# Editing a helical minibinder against an actinomycete monooxygenase family protein

The site on this antibiotic biosynthesis monooxygenase family protein from Actinomycetes poses a mixed chemical problem. Its largely helical surface sets aliphatic side chains beside charged and polar ones, so a binder has to cover hydrophobic surface without stranding groups that need a partner.

Target sequence: MITLDGFDGALPLPAQLDALDIDQLGGAVTVVNVFVAPEGKKEEVVAAWTLDAKIMQAQQGYVRAQLYSAPGDSPVLVNVAVWESAAALATAINNIEFRQTLARYPDGTISHPQMVQPVAIPGVCGT

Starting binder, 64 residues: GAQEVKRIAENNRGQFKAEAEEMERSKKVTPEQVARFKEDSDHSLRFYAKVIKKKEAQEAAAAQ

This is the structural model for those sequences.
């Protein structure tokens, strides 16, 4: 079974959403999800992620996603997914079809999802 | 608007209850996993409630 922990292990995504100051949050949100695959199981994690991604692509408010693989023999994969809003993200992660696919991940898969938004720094990024 | 989020929240609430009951009945998961599922479900429902309140306030302001 996949273990779904927040970055640093403190907050899963539903708790992150519940903690938001909704009056100050606007616009698109990004989820960065760092996976650690069990020994020799990286390809199986990619396959499970692919099933998730197909369901997520059909959800209202989906914008895009990219899965990255750490090069070499590292077990690390990173997904970066963009949603139109926190509400769209909440609807998507609570979709029953999506939740049922979590069982497809090999036992011992670790996932560290974190919701983020761009920081605009003039001359550097996000401008 | 607010009514659409209310519909989603009510639908999810029913689904979360049914899913938790199945998890308890099937015994395919640990009691700790059931408790985490229920806690995550409560967080999602509280988030929806915040979204609903904000949309209702926006709709009331627009009606003036």
């Amino acid at each position: 079974m996949i273990t779904l922990d927040g970055f640093d292990g403190a907050l899963p995504l539903p708790a992150q959403l519940d903690a938001l100051d909704i009056d100050q949050l606007g616009g698109a949100v990004t989820v960065v999800n760092v996976f650690v695959a069990p020994e020799g199981k990286k390809e199986e994690v990619v396959a499970a992620w692919t099933l998730d991604a197909k369901i997520m692509q059909a959800q209202q408010g989906y914008v895009r996603a990219q899965l990255y693989s750490a090069p070499g023999d590292s077990p690390v994969l990173v997904n970066v997914a963009v949603w139109e809003s926190a509400a769209a993200l909440a609807t998507a992660i609570n979709n029953i079809e999506f939740r049922q696919t979590l069982a497809r991940y090999p036992d011992g898969t670790i996932s560290h999802p974190q919701m983020v938004q761009p920081v605009a720094i003039p001359g550097v990024c996000g401008t | 608007g607010a009514q659409e989020v209310k519909r989603i929240a009510e639908n999810n609430r029913g689904q979360f209850k049914a899913e938790a009951e199945e998890m308890e009945r099937s015994k395919k998961v640990t009691p700790e996993q059931v408790a985490r599922f229920k806690e995550d479900s409560d967080h999602s429902l509280r988030f929806y409630a915040k979204v609903i309140k904000k949309k209702e306030a926006q709709e009331a302001a627009a009606a003036q």

Nothing here is measured: the structures are predictions, and every effect on binding reflects a model's assessment of the interface.

At the start, binder helix 2 runs across target P14, D18, I22 and A90, while helix 1 reaches target N94 and R99. Each round edits the baseline, the best design so far.

## Round 1: F47→W

F47→W scores far below the starting design. Binder F47, on helix 2, sits among target L17, I22, A86, A87 and A90. With tryptophan the model finds no reliable pose, perhaps because the indole is too big for this aliphatic pocket.

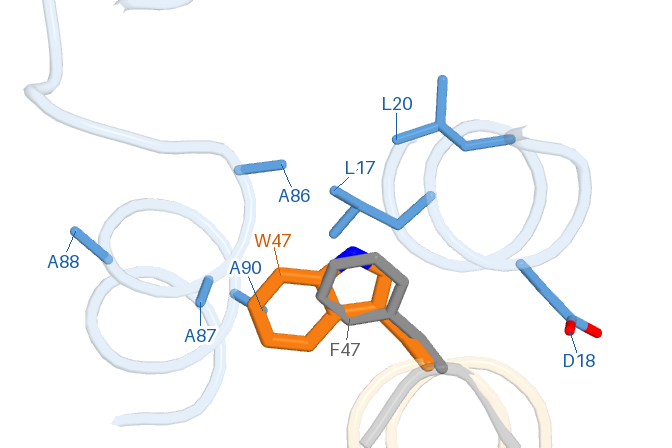
F47→W overlaid on the earlier pose near target L17, A86, A87 and A90, with the old side chain gray, the new one orange and target residues blue. The close-ups each come from a single predicted structure, whose polar contacts are dashed; some don't hold up in repeat predictions, and the text doesn't count them.

## Round 2: V34→T/S44→F

V34→T/S44→F scores above the baseline, and both edits carry forward. Binder position 34 makes no lasting contact either way. Along the same helix, S44 gives up a hydrogen bond to target N94, and the new ring lies against target P14, L17, A90, I93 and N94. Burying that mostly nonpolar patch is the likely gain, though the edits are not separated. Binder R36 also picks up a salt bridge to target D5, and F47 trades target I22 for L25.

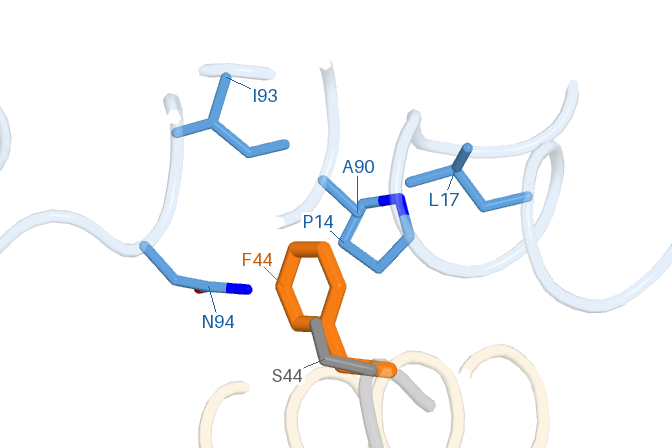
S44→F with target P14, L17, A90, I93 and N94.

## Round 3: Q15→W/H43→V

By the model, Q15→W/H43→V is much less likely to bind. In the baseline, Q15 on helix 1 hydrogen-bonds to the target N94 backbone and touches I96. Binder H43 on helix 2 covers target P14 and A15 and hydrogen-bonds to D18. Valine cannot make that bond and tryptophan adds bulk, so either could explain why no dependable pose emerges.

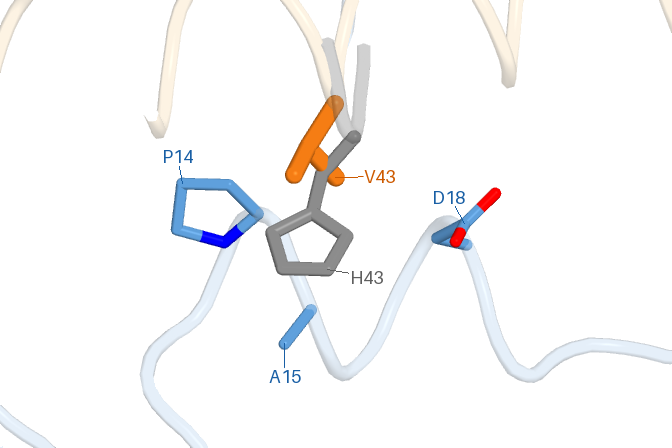
H43→V beside target P14, A15 and D18.

## Round 4: H43→K/F44→M

H43→K/F44→M also scores far below the baseline, with no settled pose. Lysine could in principle pair with target D18, and methionine is hydrophobic, but both replace flat rings with flexible chains. Shape may matter around target P14, although the pair cannot show at which position.

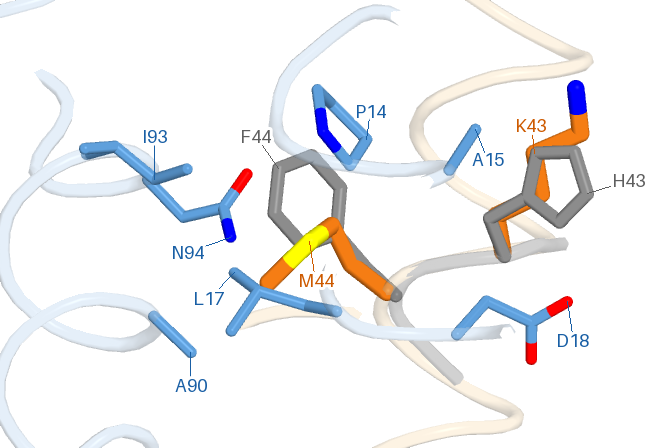
F44→M and H43→K near target P14, D18, A90 and N94.

## Round 5: K54→F

K54→F is more likely to bind, by the model, and joins the baseline. Late in helix 2, the lysine hydrogen-bonds to the target I22 backbone and lies against I22 and L25. Phenylalanine loses the bond but covers both residues and reaches target G26. A broad nonpolar face apparently suits this patch better than a charged chain.

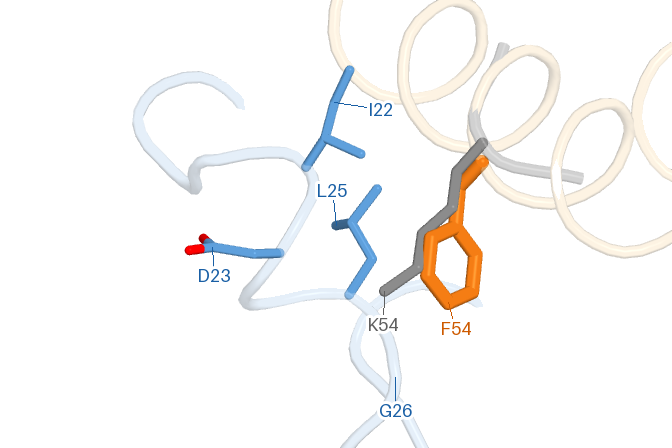
K54→F with target I22, D23, L25 and G26.

## Round 6: F37→Y/F47→L

F37→Y/F47→L falls far below the baseline and cannot be placed with confidence. Binder F37, on helix 2, only grazes target R99, whereas F47 is nested among target L17, L25 and the alanines. I suspect leucine underfills that pocket, but the tyrosine may contribute.

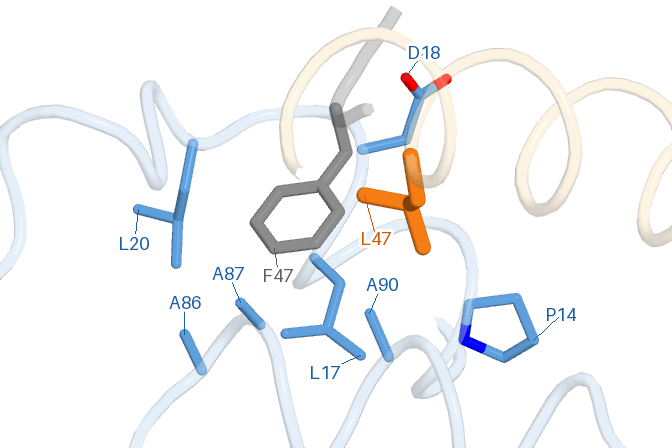
F47→L near target L17, A86, A87 and A90.

## Round 7: F47→Y/F54→Q

The model rates F47→Y/F54→Q much less likely to bind. Both edits put polar groups on hydrophobic target surface: a hydroxyl by L17 and the alanines, and an amide by I22 and L25. Either could be costly to bury, and the pose is too uncertain to tell.

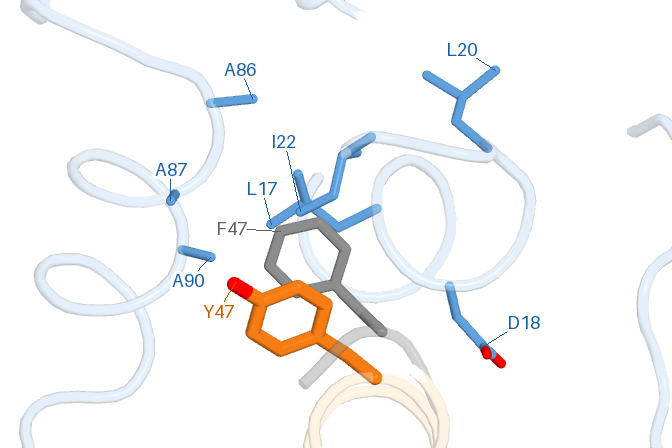
F47→Y among target L17, I22, A86, A87 and A90.

## Round 8: Q15→E/R36→K

Q15→E/R36→K scores about level with the baseline and is not kept. Binder residue 15 loses its contact with target I96. On helix 2, R36 hydrogen-bonds to the target L4 backbone, pairs with D5 and rests on P12, while lysine merely brushes D5 and P12. These contacts look substantial, yet seem to count for little.

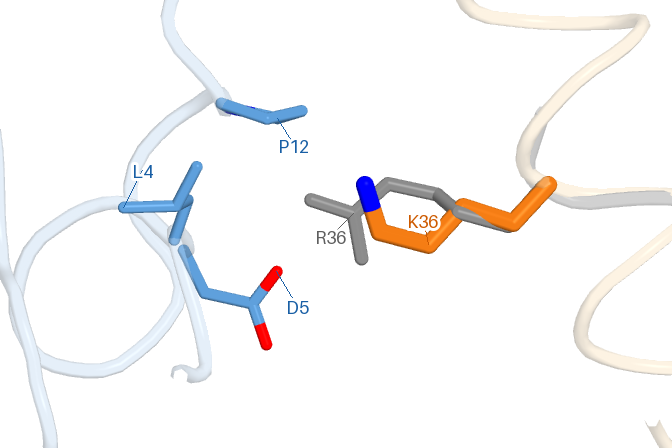
R36→K with target L4, D5 and P12.

## Round 9: R36→H/F54→I

R36→H/F54→I scores below the baseline. Histidine holds none of the arginine's contacts, and isoleucine keeps target I22 but misses L25 and G26. Since weakening the R36 contacts was tolerated in round 8, reduced coverage at binder position 54 is the likelier cause.

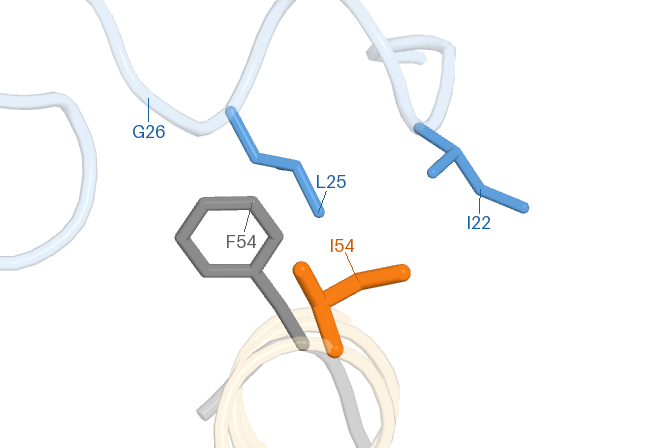
F54→I beside target I22, L25 and G26.

## Round 10: F16→T

F16→T alone makes binding much less likely, by the model. The helix 1 ring packs against target N94, while the small threonine leaves it and only skims R99. Binder Y48, on helix 2, also loses its packing on target A90 and moves its hydrogen bonding from N94 to T91. The ring may be bracing this side of the interface.

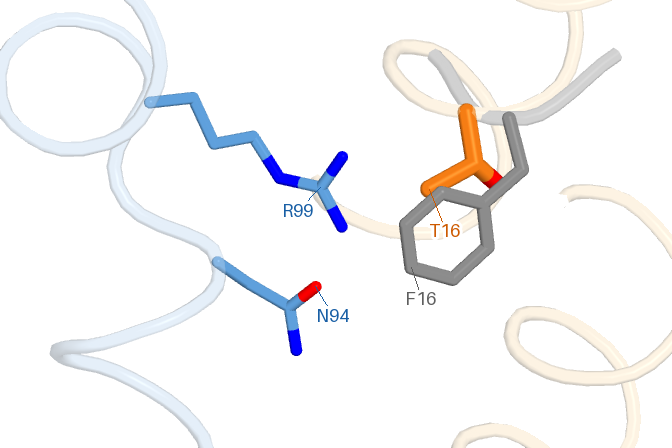
F16→T with target N94 and R99.

## Round 11: F47→E

F47→E scores far below the baseline, without a credible pose. It removes the ring from target L17, L25, A86, A87 and A90 and offers them a carboxylate, which would presumably shed water with no charged partner in return.

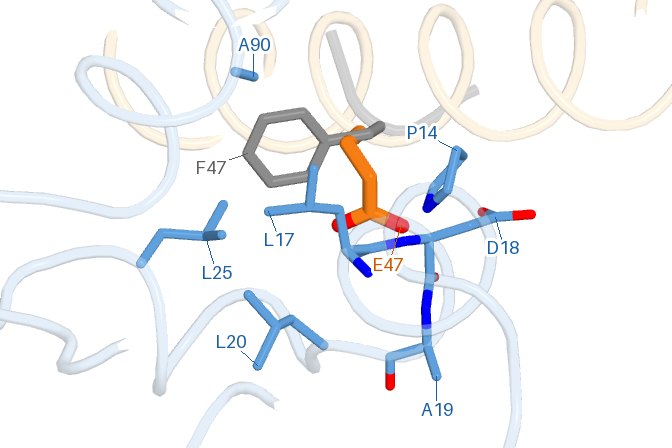
F47→E overlaid on the earlier pose near target L17, D18, L25 and A90.

## Round 12: E19→N/Q33→L

E19→N/Q33→L lands far below the baseline. Binder E19, on helix 1, forms a salt bridge with target R99; the shorter, neutral asparagine just grazes I96. Binder position 33, on helix 2, brushes target M1 either way, so the lost ion pair is the natural suspect. Binder Y48 again turns from target N94 to T91.

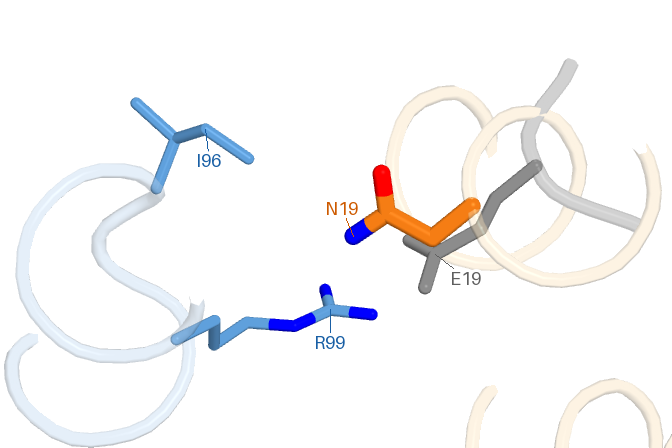
E19→N near target I96 and R99.

## Round 13: F16→Y/Q33→M

F16→Y/Q33→M is less likely to bind, by the model. Tyrosine replaces the packing on target N94 with a hydrogen bond, binder Y48 loses its own bond to N94, and methionine stays marginal at target M1. Taken with round 10, this suggests that binder position 16 contributes through ring packing.

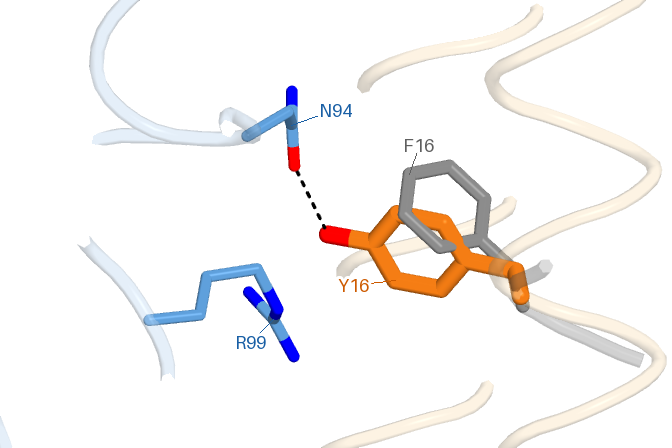
F16→Y with target N94 and R99.

## Round 14: Q15→D/F37→L

Q15→D/F37→L scores far below the baseline. Aspartate leaves target I96 and scarcely reaches N94, while leucine grazes R99 as before. Binder N12 gains a hydrogen bond to target N94, but F16 and Y48 both lose hold of it. Glutamate at 15 was tolerated, so charge alone is a poor explanation; the disturbed packing of F16 may matter more.

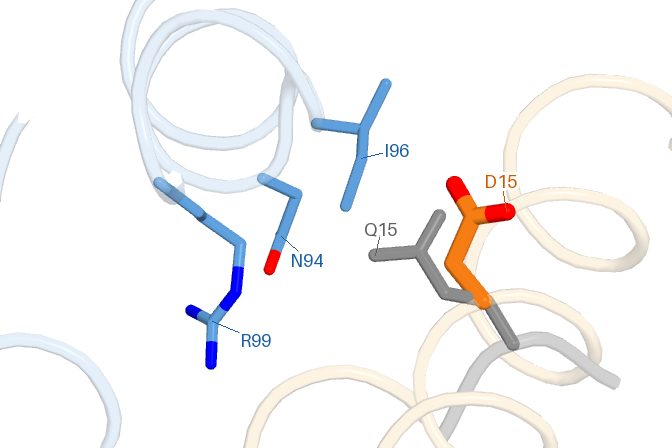
Q15→D near target N94, I96 and R99.

## Round 15: I8→T/H43→G

The model puts I8→T/H43→G far below the baseline. Binder position 8, on helix 1, is only marginally in touch with target T91 either way. Glycine gives up the histidine's hydrogen bond to target D18 and most of its packing, and it favors helices poorly, so it probably accounts for the drop.

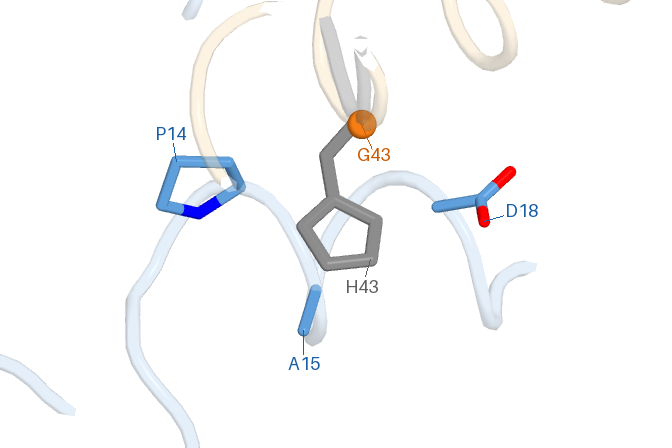
H43→G with target P14, A15 and D18.

## Round 16: N12→L/F37→H

N12→L/F37→H scores above the baseline, and both edits are kept. On helix 1, leucine turns a glancing contact with target N94 into real packing, while binder position 37 still only skims target R99. The leucine is the plausible source, though it is not tested alone. Binder Y48 switches from target N94 to T91 here too, so that switch by itself is unlikely to explain the earlier losses.

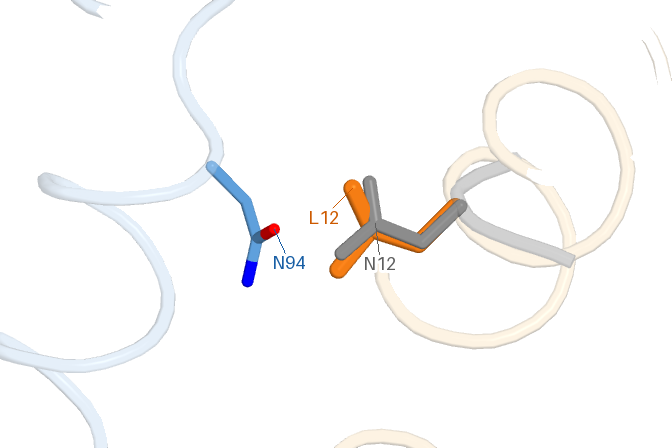
N12→L beside target N94.

## Round 17: E19→Q/F44→E

E19→Q/F44→E is much less likely to bind, by the model. Glutamine loses the salt bridge to target R99. Glutamate at binder position 44 keeps target P14 and hydrogen-bonds to N94, but abandons L17, A90 and I93. As with the original serine, that bond seems a poor substitute for hydrophobic cover, though both edits may hurt.

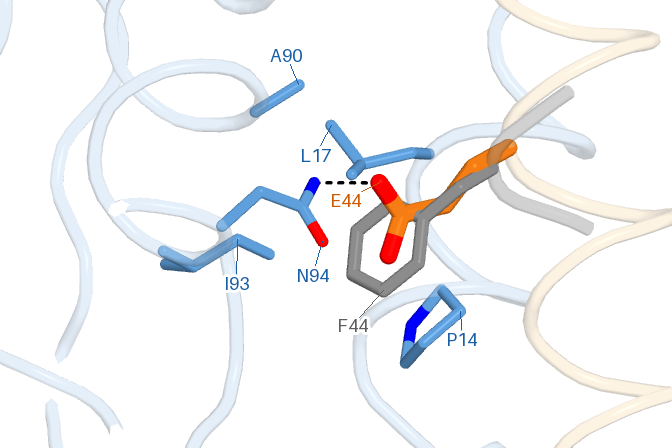
F44→E with target P14, L17, A90, I93 and N94.

## Round 18: K50→L/V51→I

K50→L/V51→I scores far below the baseline and yields no trustworthy pose. Binder K50, on helix 2, pairs with target D18, hydrogen-bonds to the D18 and L20 backbone and lies along I22. Leucine can make none of those polar bonds, and isoleucine may crowd target A87, where binder V51 rests.

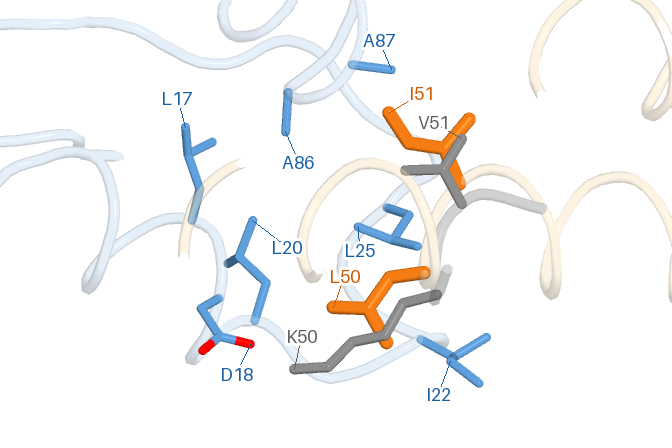
K50→L and V51→I overlaid on the earlier pose near target D18, L20, I22 and A87.

## Round 19: Q15→S/F54→Y

Q15→S/F54→Y scores about the same as the baseline, which stands. Serine drops the contacts with target N94 and I96, again suggesting that binder Q15 is dispensable. Tyrosine covers target I22, L25 and G26 just as phenylalanine does, so this patch seems to accept a hydroxyl if the ring stays.

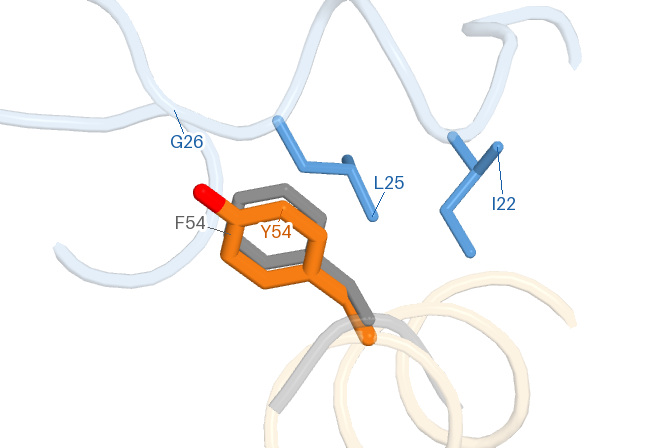
F54→Y with target I22, L25 and G26.

## The final design and what the target wants

The best design comes from round 16 and carries N12→L/V34→T/F37→H/S44→F/K54→F. It scores far above the start, with a confidently predicted interface.

Final binder: GAQEVKRIAENLRGQFKAEAEEMERSKKVTPEQTARHKEDSDHFLRFYAKVIKFKEAQEAAAAQ

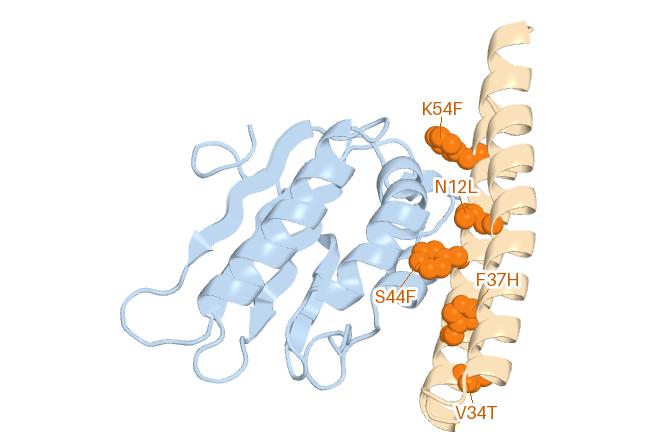
The final complex, with the target pale blue, the binder pale orange and side chains that differ from the start as orange spheres.

The predictions favor a row of aromatic rings along binder helix 2: F44 over target P14, L17, A90 and I93, F47 in the alanine-lined pocket, and phenylalanine or tyrosine at 54 over target I22, L25 and G26. Position 47 looks especially strict, since every variant that changes it loses a reliable pose. On helix 1, they favor nonpolar packing against target N94 from F16 and probably L12.

Around that core, the model prefers binder H43 and K50 at target D18 and an acidic E19 opposite target R99, though all three were changed only in paired edits. Binder positions 15 and 36 look more forgiving, within limits. The predictions argue against shrinking the rings, placing carboxylates on the hydrophobic patches, trading packing for a lone hydrogen bond, or leaving target D18 and R99 without their partners.